Mutations in a minibinder against prefoldin subunit beta

The target is prefoldin subunit beta from a Thermoprotei archaeon.

Target sequence: MSTTIDLRNLPPHLQAEIGRLQQLQEQLQMLIMRRQQWENELREIESAISELEKISENTPVYKIAGPILVASTRDKALQDLKERREIVELHIKTLSRQESLLRKQIEELSKKVSEELSRLRQQAQQTAG

Starting minibinder sequence: NGFDVYLGAGDDSAAELRELIRSAEELLRRTTNPSYRETVENYIRAVRAALRRAEERERRAAA

Predicted structure:
């Protein structure tokens, strides 16, 4: 025997909670995706720093500035990359913190919805008897 | 700014937000690139807005 719950038959407050749960899950996916983009940039920055540390201080280097390349020095490029690394790490830390908080909210709401659904199923079984 | 979206929605404690501000102020002091400085300043502004909301929440809960 299949037990099927039609969302349209649930009390309005439970319908709203399920909708909010779906919204929180969508928001979490967006945070994860943005954090992954910053982590990709972090890996590129660390690779560039590693390569710059291998060359002499007199080796000419170039940085990308939109559609053009701009001449720079190894030491200036290293300083800029190390500063940029800190900015990227700030973004990653912020998103990770919000992901953690959002995961806790989703867990709490999911548990509440699950408990309310179980109570309604039990009530329906008792009255159908 | 993207920071406002993510920092304003949470249940962060005021103590945690003050710690974020202190850490960001240290980062700002060692940041020389003007664009990166602007980013850190925007972050600090967003955390301060969140801190004001957290302080109000904690005052209401204590009353």
């Amino acid at each position: 025997m299949s037990t099927t719950i039609d969302l349209r038959n649930l009390p309005p407050h439970l319908q709203a909670e399920i909708g909010r749960l779906q919204q929180l899950q969508e928001q979490l996916q967006m945070l994860i995706m943005r954090r992954q983009q910053w982590e990709n940039e972090l890996r590129e920055i660390e690779s560039a720093i590693s390569e710059l540390e291998k060359i002499s201080e007199n080796t000419p280097v170039y940085k990308i500035a939109g559609p053009i390349l701009v001449a720079s020095t190894r030491d200036k490029a290293l300083q800029d990359l190390k500063e940029r690394r800190e900015i990227v790490e700030l973004h990653i830390k912020t998103l990770s913190r919000q992901e953690s908080l959002l995961r806790k909210q989703i867990e709490e709401l999911s548990k509440k919805v699950s408990e309310e659904l179980s109570r309604l199923r039990q009530q329906a079984q008792q009255t159908a008897g | 700014n993207g920071f406002d979206v993510y920092l304003g929605a949470g249940d962060d404690s005021a103590a945690e937000l003050r710690e974020l501000i202190r850490s960001a102020e240290e980062l700002l002091r060692r940041t020389t690139n003007p664009s990166y400085r602007e980013t850190v300043e925007n972050y600090i502004r967003a955390v301060r807005a969140a801190l004001r909301r957290a302080e109000e929440r904690e005052r209401r809960a204590a009353a």

All structures here are computed rather than measured, so every effect on binding is a prediction.

If the binder is given tyrosine in place of Leu27 and histidine in place of Tyr43, it is predicted to bind far worse than the starting design. Originally, Leu27 on helix 2 rests against the target's Glu86, and Tyr43 on helix 3 against the target's Leu90. The variant cannot be placed reliably on the target, so its contacts offer no explanation. Neither mutation is kept.

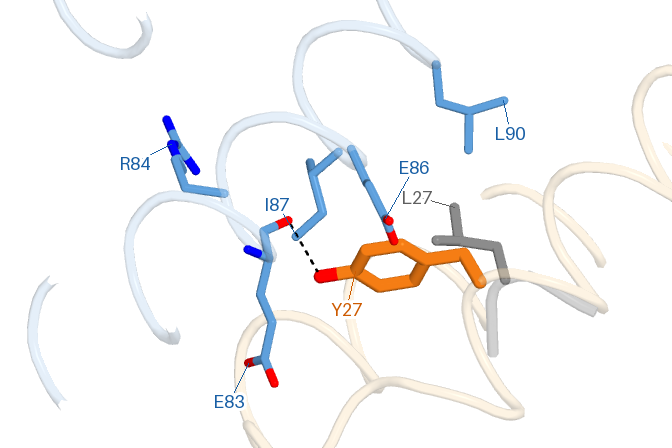
Tyrosine (orange) in place of the binder's Leu27 (gray), with target residues Glu83, Arg84, Glu86, Ile87 and Leu90 in blue. Throughout, dashed lines are the polar contacts of just the one model drawn; only those that persist from model to model count as bonds in the text.

Calculations indicate that phenylalanine in place of Arg30 is roughly neutral toward complex formation. This helix 2 arginine forms a salt bridge with the target's Glu86, whereas phenylalanine only grazes the target's Glu83. The binder's Phe3 meanwhile gains contact with the target's Thr94. The salt bridge appears dispensable here, but the starting design remains the best so far.

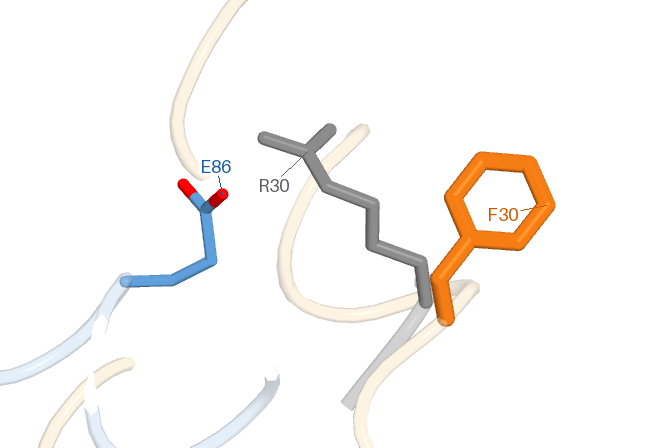
Phenylalanine in place of Arg30, with the target's Glu86.

According to the structural model, arginine in place of Thr31 greatly decreases binding. The threonine, in the loop between helices 2 and 3, only brushes the target's Glu83. Although an acidic neighbor might seem to suit arginine, no dependable arrangement of the complex emerges. The cause is unclear, and the mutation is dropped.

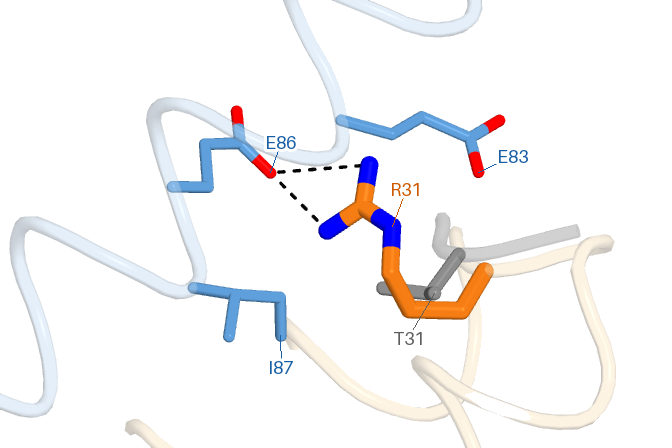
Arginine in place of Thr31, with the target's Glu83, Glu86 and Ile87.

The variant with glycine in place of Ala24 shows a predicted gain in affinity. The alanine on helix 2 has no lasting contact with the target, and glycine only skims the target's Leu90. Elsewhere, the binder's Leu27 and Val40 settle against the target's Ile87, and its Tyr43 against the target's His91. In exchange, the binder's Leu7 leaves the target's Thr94, and its Asn33 and Tyr36 lose hydrogen bonds to the target's Asp80. Glycine usually destabilizes a helix, but removing the methyl group may let the partners fit more closely. This becomes the best design so far.

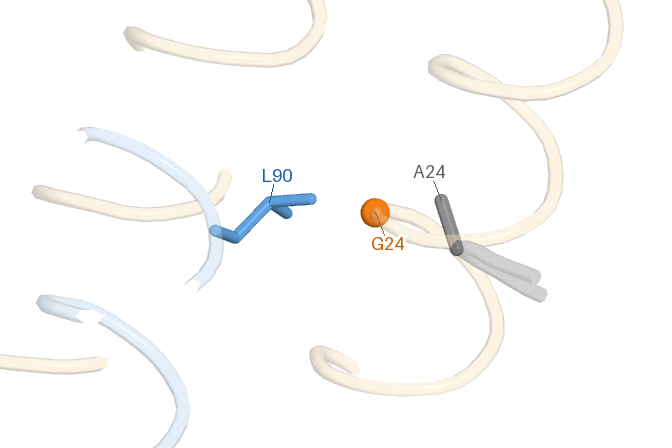
Glycine in place of Ala24, with the target's Leu90.

With glutamate in place of Asp4 and isoleucine in place of Arg30, the binder is expected to lose much affinity relative to the Gly24 design. Asp4 on helix 1 pairs with the target's Arg34, while the longer glutamate finds no steady partner. Isoleucine gives up the salt bridge to the target's Glu86, and the binder's Tyr43 slips off the target's His91. Since losing the Glu86 bridge is tolerated with phenylalanine, that loss alone is an unlikely explanation. Both mutations are discarded.

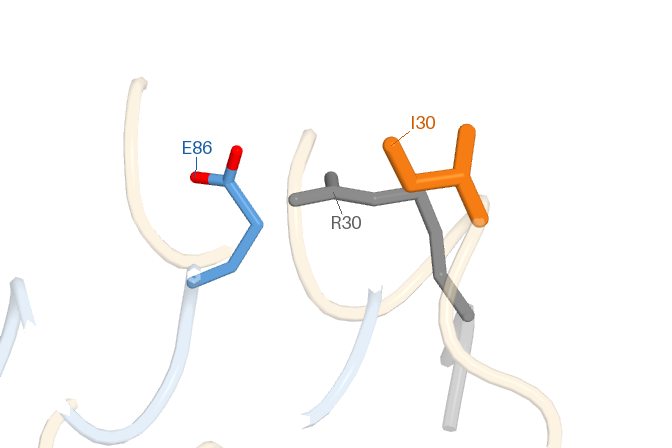
Isoleucine in place of Arg30, with the target's Glu86.

Given tryptophan in place of Tyr36, the binder is predicted to bind about as well as before. At this helix 3 position, either ring lies against the target's Asp80, Glu83, Arg84 and Ile87, suggesting that the patch accepts a larger ring without rewarding it. Tyrosine stays.

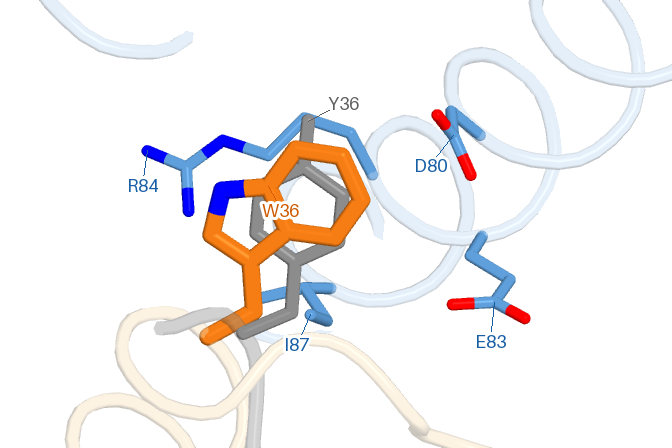
Tryptophan in place of Tyr36, with the target's Asp80, Glu83, Arg84 and Ile87.

Calculations indicate that leucine in place of Asp11, together with histidine in place of Thr31, strongly disfavors complex formation. Both original residues sit in loops and make only glancing contact, Asp11 with the target's Leu101 and Thr31 with its Glu83 and Ile87. The modeled complex is too uncertain to show which mutation matters, and neither is retained.

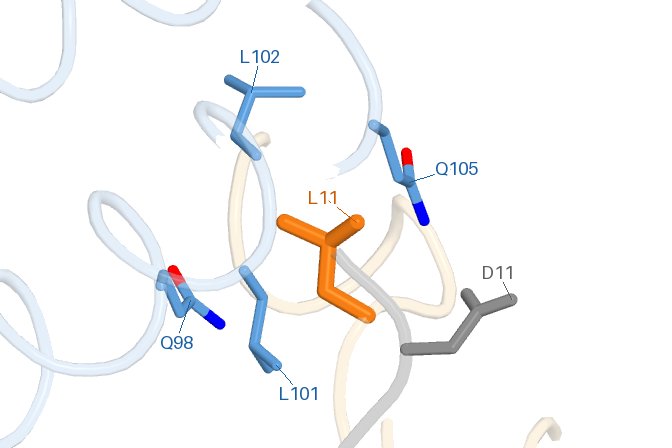
Leucine in place of Asp11, with the target's Gln98, Leu101, Leu102 and Gln105.

In the structural model, histidine in place of Tyr43, this time alone, decreases binding. Tyrosine lies across the target's Leu90, His91 and Thr94 and hydrogen bonds to that threonine. Histidine still meets Leu90 and Thr94 but loses His91 and the hydrogen bond, probably because it has less reach. Tyr43 is kept.

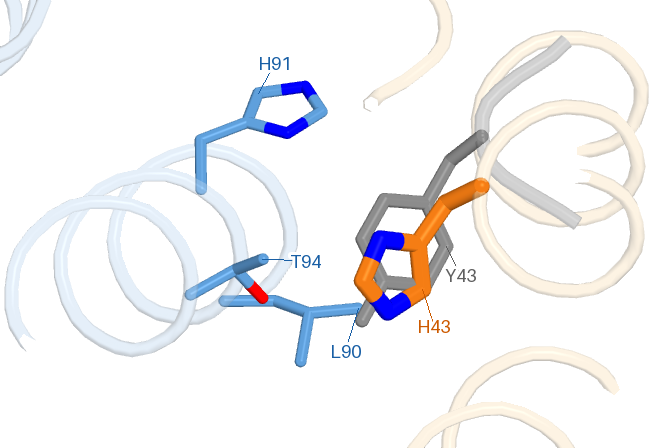
Histidine in place of Tyr43, with the target's Leu90, His91 and Thr94.

The variant with valine in place of Tyr43 shows a large predicted loss of affinity and has no well-defined placement on the target. Short, branched valine offers neither a ring nor a hydroxyl. Taken with the histidine result, this suggests that the site rewards tyrosine's broad face and polar tip. The Gly24 design remains the best so far.

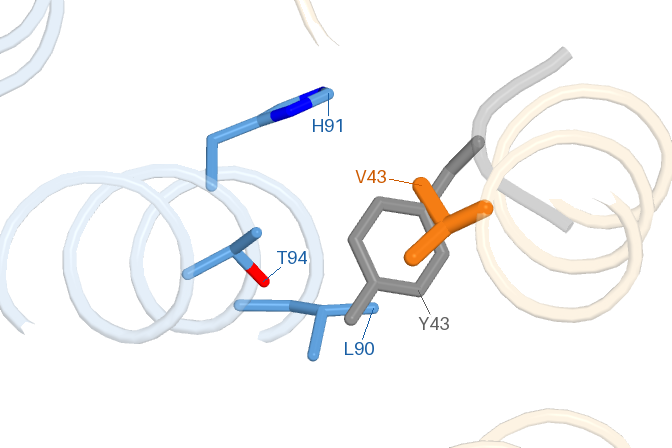
Valine in place of Tyr43, with the target's Leu90, His91 and Thr94.

After receiving aspartate in place of Ser23, the binder is expected to roughly match the best design so far in affinity. The helix 2 serine scarcely reaches the target's Leu90, whereas aspartate forms a salt bridge with the target's Lys93. The binder's Glu19 also pairs with the target's Arg97. Such pairs may only repay the cost of drawing charges away from water. The mutation is not carried forward.

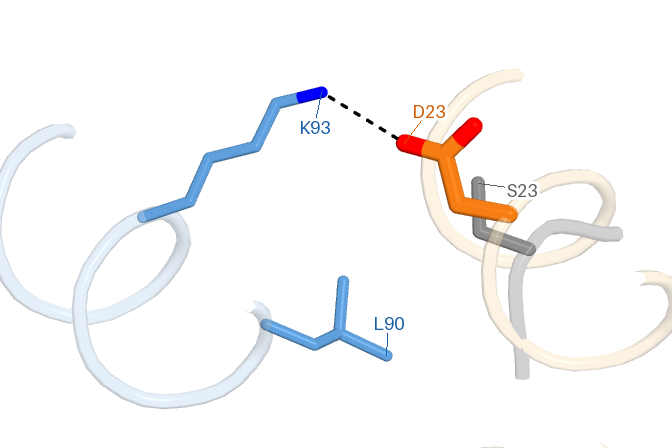
Aspartate in place of Ser23, with the target's Leu90 and Lys93.

If the binder is given phenylalanine in place of both Asn33 and Tyr36, it is predicted to bind far worse. The loop residue Asn33 hydrogen bonds to the target's Glu83 through the backbone, and Tyr36 covers the surrounding patch. Removing polar groups beside this charged surface may be costly, but the variant yields no trustworthy complex and the two effects cannot be separated. Both mutations are set aside.

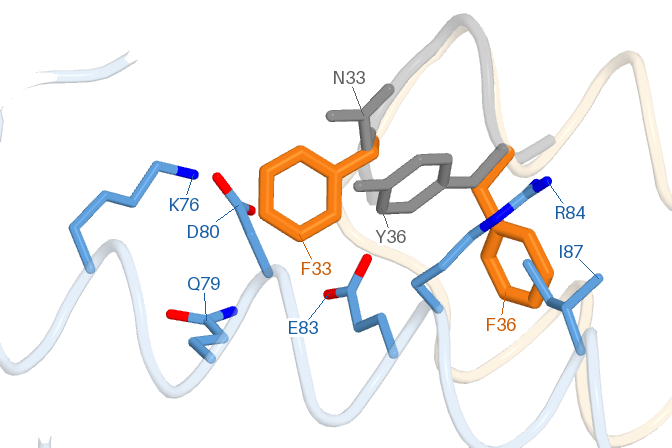
Phenylalanine in place of Asn33 and Tyr36, laid onto the earlier design's pose, with the target's Lys76, Gln79, Asp80, Glu83, Arg84 and Ile87.

Calculations indicate that leucine in place of Val40 favors complex formation. Both side chains reach from helix 3 to the target's Ile87. With leucine, the binder's Asn33 and Tyr36 regain their hydrogen bonds to the target's Asp80, and its Asp12 packs against the target's Arg97. The longer side chain may seat helix 3 more comfortably. Leu40 joins Gly24 in the best design so far.

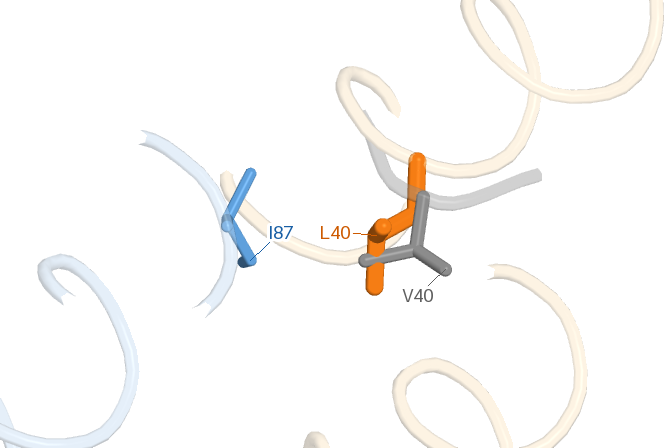
Leucine in place of Val40, with the target's Ile87.

According to the model, isoleucine in place of Leu27 leaves binding essentially unaffected. Leucine now touches the target's Glu86, Ile87 and Leu90, and its isomer keeps all but Ile87. Similar size and hydrophobicity seem to be enough, and leucine stays.

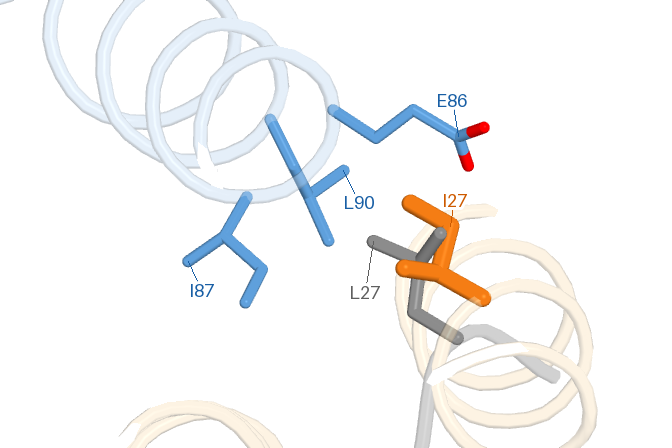
Isoleucine in place of Leu27, with the target's Glu86, Ile87 and Leu90.

The variant with asparagine in place of Gly8 and histidine in place of Tyr36 gains predicted affinity. Position 8 on helix 1 makes no persistent target contact before or after. His36 preserves the packing against the target's Asp80, Arg84 and Ile87, but hydrogen bonds to Glu83 instead of Asp80. Nearby, the binder's Thr31 meets the target's Glu83 and its Thr39 hydrogen bonds to the target's Arg84, although its Asn33 and Leu40 lose their respective contacts with Asp80 and Ile87. The visible changes cluster around histidine, but the gain belongs to the pair, since neither mutation is tested alone. Both enter the best design so far.

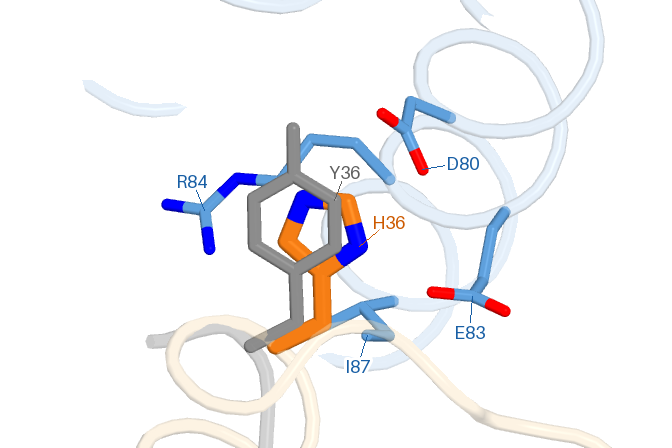
Histidine in place of Tyr36, with the target's Asp80, Glu83, Arg84 and Ile87.

With glutamate in place of Arg30 and aspartate in place of Asn33, the binder is expected to suffer a large drop in affinity. The original residues engage the target's Glu86 and Glu83, respectively. Adding negative charges opposite this acidic stretch plausibly causes repulsion, though there is no reliable model of the complex to confirm it. Neither mutation is kept.

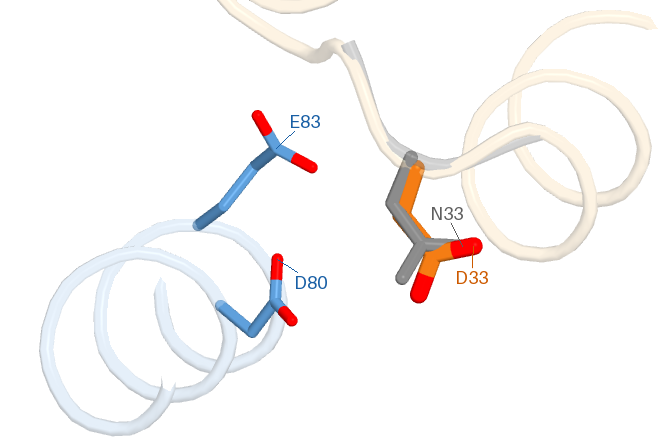
Aspartate in place of Asn33, laid onto the earlier design's pose, with the target's Asp80 and Glu83.

Given phenylalanine in place of Leu27, the binder is predicted to bind worse. The ring meets the target's Glu86 and Ile87 as leucine does, and helix 3 even gains some packing. Farther away, however, the binder's Phe3, Ala9 and Asp11 lose contact with the target's Thr94, Leu102 and Gln105, respectively. The extra bulk may tilt the binder and loosen the other end of the interface. Leucine is retained.

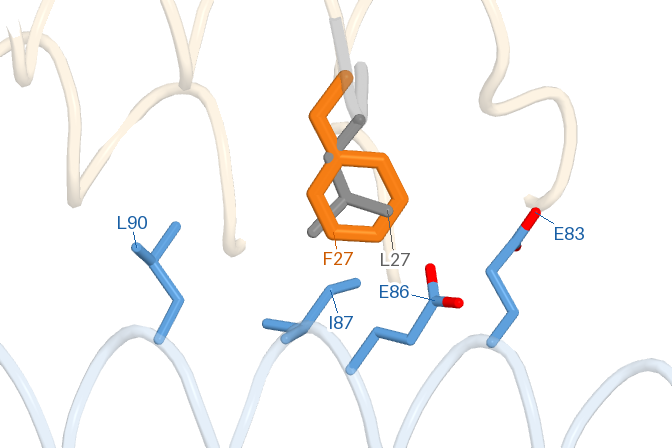
Phenylalanine in place of Leu27, with the target's Glu83, Glu86, Ile87 and Leu90.

The best design overall carries Asn8, Gly24, His36 and Leu40. It is predicted to bind far better than the starting design, and its interface is modeled with confidence.

Final sequence: NGFDVYLNAGDDSAAELRELIRSGEELLRRTTNPSHRETLENYIRAVRAALRRAEERERRAAA

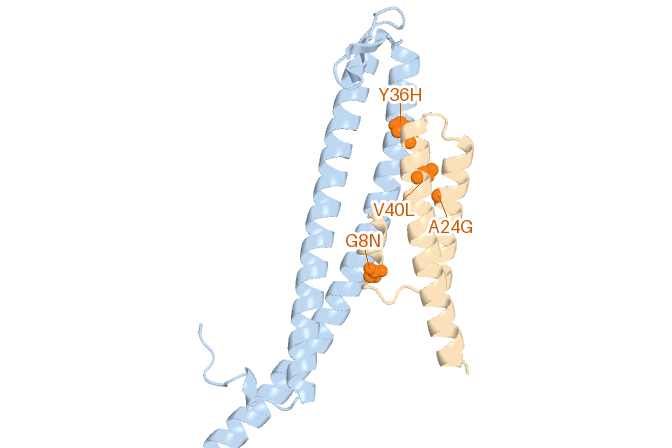
The whole final complex, with the target in pale blue, the binder in pale orange and the side chains that differ from the start as orange spheres.

The predictions favor a binder that covers the target's exposed hydrophobic residues and meets the flanking charges with polar groups. At one end, the binder's aromatic Phe3 lies on the target's His91, Thr94 and Leu95, and its Tyr6 on the target's Met30, Leu31, Arg34 and Leu95, while its Asp12 pairs with the target's Arg97. No mutation tests these positions. In the middle, along the target's Ile87 to Thr94, the models prefer tyrosine at binder position 43, leucine or isoleucine at 27, leucine over valine at 40 and glycine over alanine at 24. At the acidic end, the binder's Thr31 to Asn33 loop holds the target's Glu83, supported by a ring capable of hydrogen bonding at position 36, where histidine fares best in the company of Asn8.

The predictions argue against smaller side chains at binder position 43, aromatic bulk at 27, arginine at 31 and acidic residues at 30 and 33 together. Every variant that alters Thr31 or Asn33 fares far worse, although most carry a second mutation. Adding a salt bridge at position 23 or removing one at 30 can leave predicted affinity about the same, so a close fit appears to matter more than additional charge pairs.